# Side-chain changes in a minibinder against a bacterial transcriptional regulator

The target is a transcriptional regulator from Gammaproteobacteria.

Target sequence: MNCNPINWEDVPYTPSKYDDVTVPNGVVSIIVDQDVSILAAWRIYRGLSQYEVAEKLNTAQSTVSQWEASDRPQKRTREKLAALYNCTPEQLIP

Starting binder sequence: SPPQLRAQPIAPRRVRVIVRVAGKQRSVVVSSKSSSAELERKLKDLFRFFLENGGSIEDLRRFLKQEANKLSFSVQKAAYRAVKALQ

This is the structural model for those sequences.
Amino acid sequence: MNCNPINWEDVPYTPSKYDDVTVPNGVVSIIVDQDVSILAAWRIYRGLSQYEVAEKLNTAQSTVSQWEASDRPQKRTREKLAALYNCTPEQLIP
Amino acid sequence: SPPQLRAQPIAPRRVRVIVRVAGKQRSVVVSSKSSSAELERKLKDLFRFFLENGGSIEDLRRFLKQEANKLSFSVQKAAYRAVKALQ
């Protein structure tokens, strides 16, 4: 329980590299509202179809679908998608 | 004063979420290492208190847009789910 009233002045703490990543609110809302994976949410957030992603990465649409269904996308896959979605590979971890 | 919500990072992986409404204040501390169910439960209880005391669902949506950028992904999801559950 809070023992003291909290004013709106920040408590002294600077976020560090050991904090978990933050994902844009638009991506989070897509995950929750559409019940899709974080990979699918980033694609939708960027306005891309699975076909367009497959084209840009020179792969099959079925491969993109498989990546988006995975609980554990490979780091190499996340690196390729992060470059395409202009985010970090850490922001693509489920 | 108008109803308000804020997120304050206080330590690695820990954030305090604070509501002020109708002259009352309540907060919870949540950890990004907690289960999604525990995170959602804590945030839902806090947001319910906010709504019961005259806060609006639009205030909660504004909090998600403006303060959730201080939250880790697991806490962000839990906050969003908590608001959705209270609509």

All structures and binding outcomes here are computed predictions, not measurements.

1. The Leu71Pro variant is compared with its parent, the starting design, and its predicted binding is far worse. The backbone of Leu71, in a binder loop, hydrogen-bonds to target Thr22, which proline only grazes. Binder Arg13 also loses its backbone bond to target Asp19. Proline's rigid ring may distort this loop, and the change is dropped.

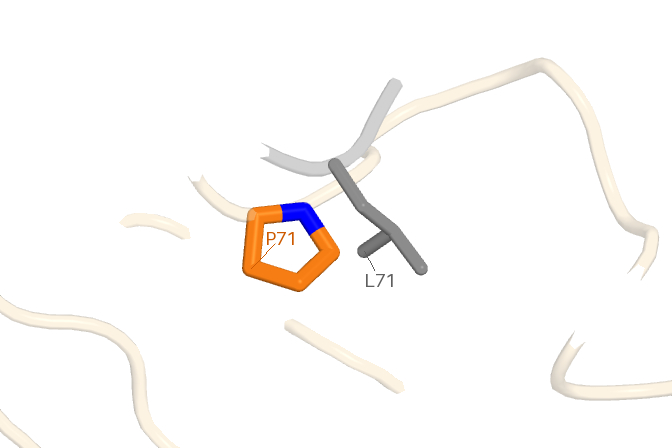
Leu71Pro, with the old side chain gray and the new one orange; target residues, blue in the close-ups, are too distant to appear here. Here and below, any dashes link polar atoms that lie close in one sampled model; the discussion ignores those that don't recur across predictions.

2. Here Ile10Trp and Ser72Asn together lower predicted binding, so the parent stays. In the first strand, Ile10 brushes target Tyr13, while tryptophan finds no lasting partner. Loop residue 72 rests against target Asp20 either way. Binder Pro12 leaves target Tyr13, and binder Lys84 loses its salt bridge to target Asp33. Neither change can be blamed alone.

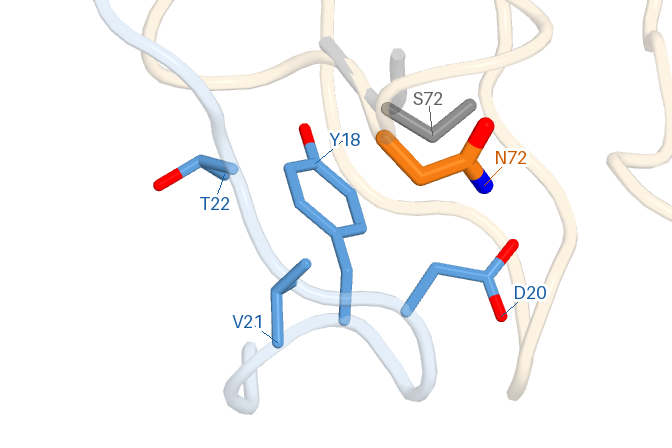
Ser72Asn with target Tyr18, Asp20, Val21 and Thr22.

3. The Lys84His change severely hurts modelled binding and is discarded. From the third helix, Lys84 hydrogen-bonds to the backbone of target Val32 and forms a salt bridge with target Asp33. Histidine hardly reaches that aspartate. Being shorter and mostly uncharged, it probably cannot replace either interaction.

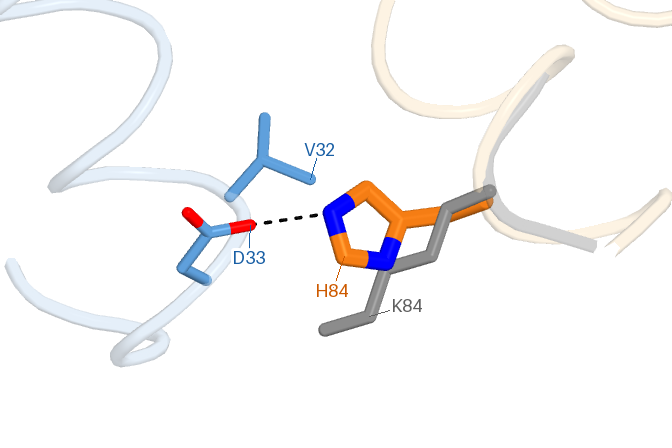
Lys84His with target Val32 and Asp33.

4. Predicted affinity for Pro9Lys is improved, and this variant becomes the parent. Proline in the first strand lies against target Tyr13; lysine keeps that contact and adds target Asp19. A long, positive side chain plausibly suits this acidic loop. Binder Pro12 also moves from target Tyr13 to Tyr18 and pairs backbones with target Asp20, while binder Arg13 and Leu71 lose their backbone bonds to the target.

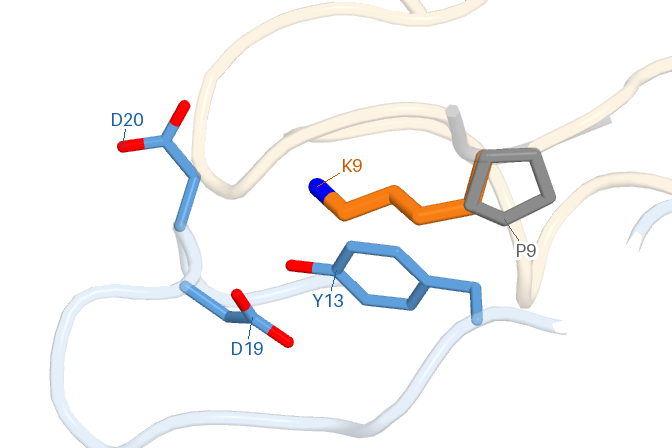
Pro9Lys with target Tyr13, Asp19 and Asp20.

5. The Ser32Asn variant is expected to bind less tightly than the parent and is set aside. Both residues hydrogen-bond to target Asp20 from a binder loop. However, binder Pro12 loses its backbone pairing with that aspartate, and binder Arg6 loses a salt bridge to target Asp10. The bulkier amide may nudge the chains out of alignment.

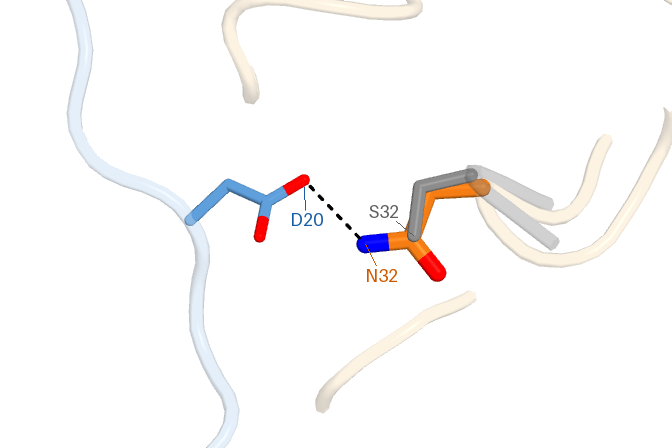
Ser32Asn with target Asp20.

6. Set against the parent, Lys9Ile is predicted to bind worse, so lysine stays. Isoleucine only skims target Tyr13 and gives up target Asp19, and binder Pro12 again loses its backbone pairing. A branched, uncharged side chain seems to lack the reach and polarity that serve lysine here.

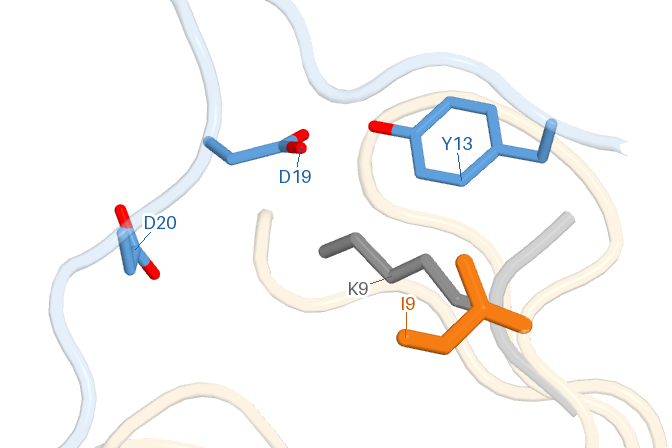
Lys9Ile with target Tyr13, Asp19 and Asp20.

7. Here Gln25Thr keeps computed binding about steady. In the third strand, glutamine's hydrogen bond to the backbone of target Asn4 gives way to threonine's packing against target Ile6. The two contacts may be of similar worth, and the parent is kept.

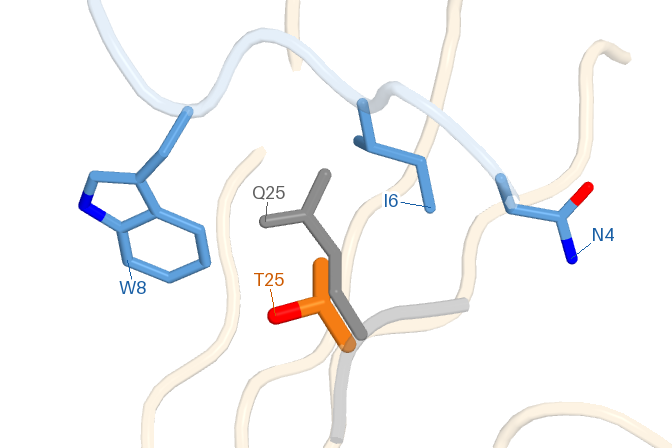
Gln25Thr with target Asn4, Ile6 and Trp8.

8. The Pro12Asp change greatly hurts predicted binding and is rejected. The loop proline sits against target Tyr18 and pairs backbones with target Asp20, whereas aspartate makes only glancing contact with target Ser16 and Tyr18. Its negative charge is probably unwelcome near target Asp19 and Asp20. A new salt bridge from binder Lys9 to target Asp19 does not compensate.

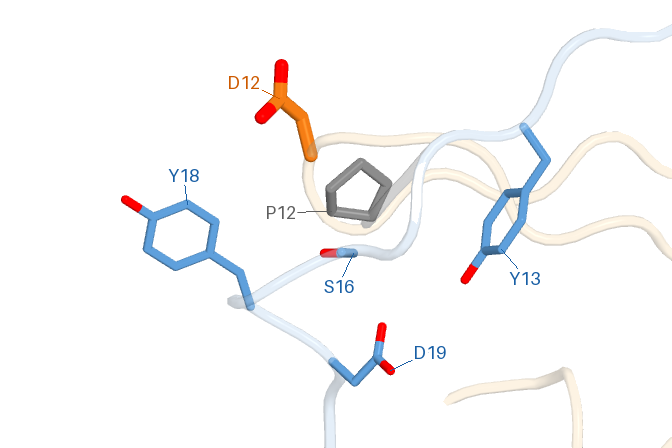
Pro12Asp with target Tyr13, Ser16, Tyr18 and Asp19.

9. Modelled affinity for Pro12Ala is essentially unaltered, and the parent keeps proline. Alanine still leans on target Tyr18, and its backbone bonds to target Tyr13 instead of Asp20. Read with the previous round, this suggests that a compact nonpolar side chain matters more than the ring itself or one particular backbone bond.

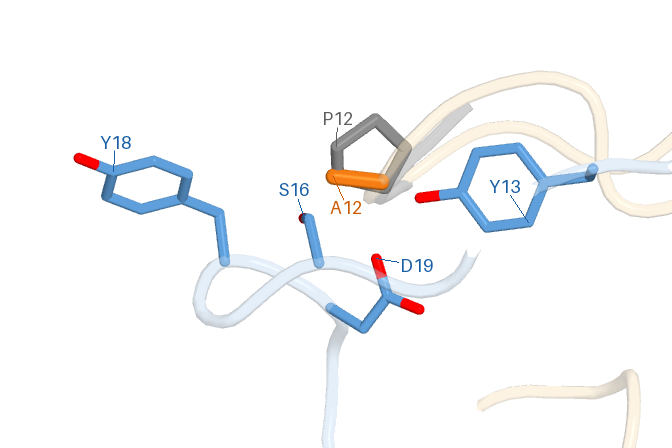
Pro12Ala with target Tyr13, Ser16, Tyr18 and Asp19.

10. The Ala7Glu variant is predicted to bind less tightly than the parent and is not kept. Alanine in the first strand lightly touches target Asp10; glutamate holds no stable contact, and the binder shifts its pose. New backbone pairings form with target Asp20 and Thr22, but binder Gln4 and Arg6 leave target Trp8, and Arg6 loses its salt bridge. Repulsion from target Asp10 may drive the shift.

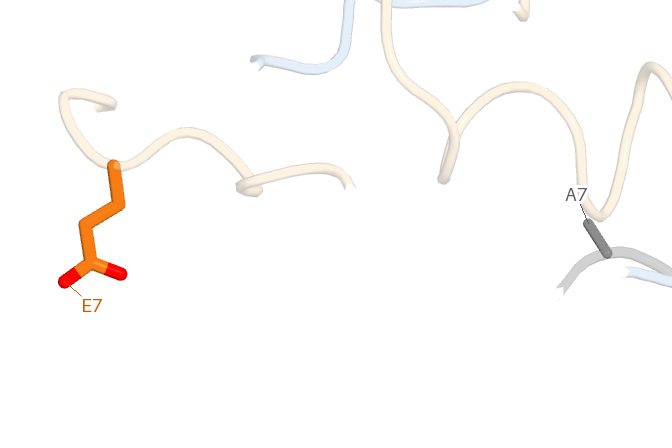
Ala7Glu, with the old binder laid onto the new pose and no target residue near enough to draw.

11. The Asn69Thr variant is weighed against the parent, and its computed binding is worse, so Asn69 stays. Either residue, in the second helix, only grazes target Thr22. Binder Gln8 loses a hydrogen bond to the backbone of target Glu9, but the local contacts do not explain the result.

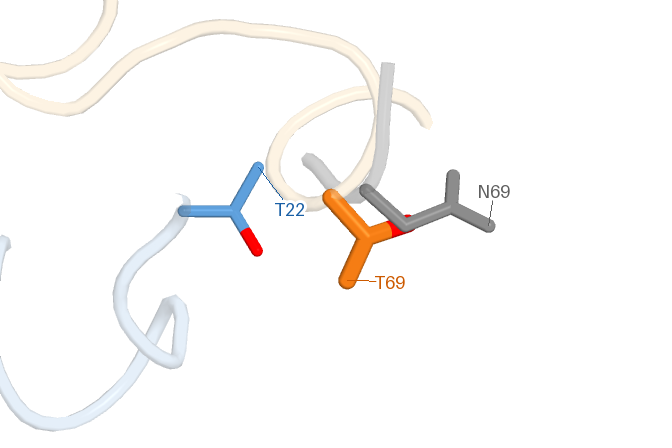
Asn69Thr with target Thr22.

12. Here Arg13His raises predicted binding and is carried forward. The loop arginine simply rests against target Asp20, while histidine keeps that packing and adds a hydrogen bond to it. A well-placed donor apparently serves this aspartate better than a long, flexible positive side chain.

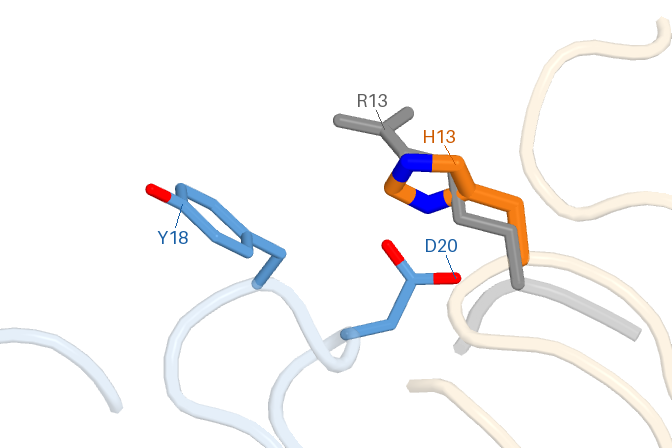
Arg13His with target Tyr18 and Asp20.

13. The paired changes Lys77Leu and Tyr80Asn help modelled binding, and both enter the parent. In the third helix, Lys77 only skims target Val28, Ile31 and Val32, whereas leucine settles against the first two. Tyr80 lies on target Ser29, Val32 and Asp33, hydrogen-bonding to the last; asparagine instead bonds to target Asn25 and contacts target Val28 and Val32. Binder Lys84 also gains packing on target Val32 and a hydrogen bond to its backbone. Better coverage of this hydrophobic patch is a plausible reason, though neither change is tested alone.

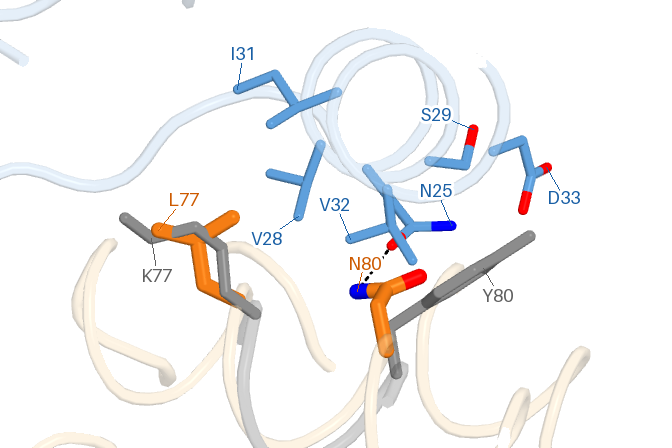
Lys77Leu and Tyr80Asn with target Asn25, Val28, Ser29, Ile31, Val32 and Asp33.

14. Predicted affinity for Ala68Glu is about the same, and the parent stands. Alanine in the second helix brushes target Thr22, Val23 and Asn25, and glutamate hydrogen-bonds to the backbone of the last. The cost of taking water from a charged group may cancel that gain.

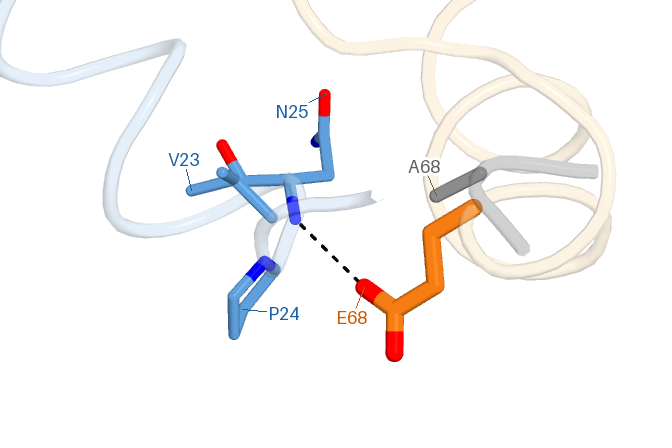
Ala68Glu with target Val23, Pro24 and Asn25.

15. The variant carrying Lys9Asn and Leu64Met is expected to bind far less tightly than the parent and is dropped. In the parent, Lys9 lies against target Tyr13 and Asp19, and Leu64 in the second helix just reaches target Asn25. The variant cannot be placed reliably on the target, so its contacts offer no explanation, and the two changes cannot be separated.

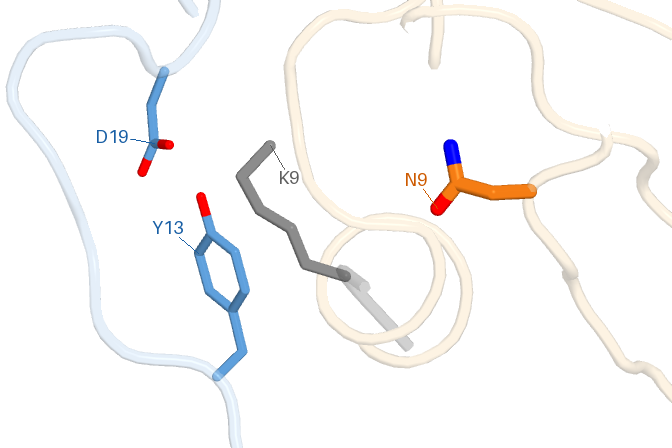
Lys9Asn, with the variant laid onto the parent's pose beside target Tyr13 and Asp19.

16. With Lys9Ser and Phe73Leu together, predicted binding is judged worse than the parent's, and neither is kept. Serine retains target Tyr13 but loses target Asp19. In the third helix, leucine preserves phenylalanine's backbone pairing with target Val21 and its contact with target Ile38, but loses target Val23, Val28 and Ile31. Binder Arg20 also leaves target Trp8. Leucine may underfill the hydrophobic site, although either change could be responsible.

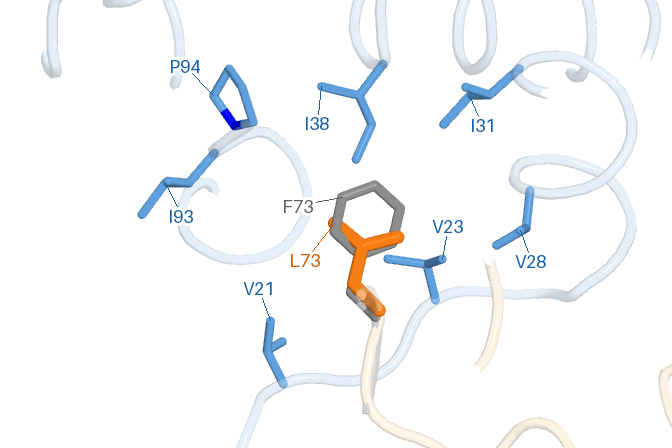
Phe73Leu with target Val21, Val23, Val28, Ile31 and Ile38.

The best design carries Pro9Lys, Arg13His, Lys77Leu and Tyr80Asn. It is predicted to bind far better than the start, with a confidently modelled interface.

Final binder sequence: SPPQLRAQKIAPHRVRVIVRVAGKQRSVVVSSKSSSAELERKLKDLFRFFLENGGSIEDLRRFLKQEANKLSFSVQLAANRAVKALQ

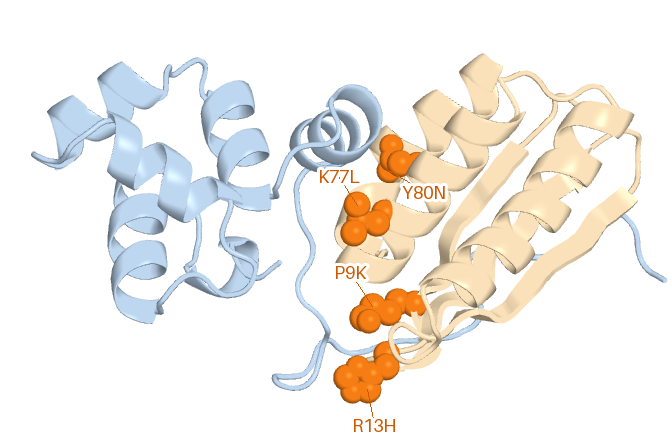
The final complex, with the target pale blue, the binder pale orange and side chains that differ from the start as orange spheres.

The predictions favor a binder that covers the target's hydrophobic patch at Val23, Val28, Ile31, Val32 and Ile38. The binder's third helix does this with a large aromatic at 73, supported by nonpolar Leu77 and polar Asn80, although these three positions are changed only in combinations. Position 84 does much better with a long lysine than with histidine.

Along the target's acidic loop, the predictions favor lysine at binder position 9, a compact nonpolar residue at 12, a hydrogen-bonding histidine at 13 and a small serine at 32. Binder Gln4, Arg6, Ile18 and Arg20 complete the interface around target Trp8.

They disfavor acidic side chains at binder positions 7 and 12, proline at 71 and, for unclear reasons, threonine at 69. An added hydrogen bond does not by itself promise better predicted binding, so check what each change costs across the rest of the interface.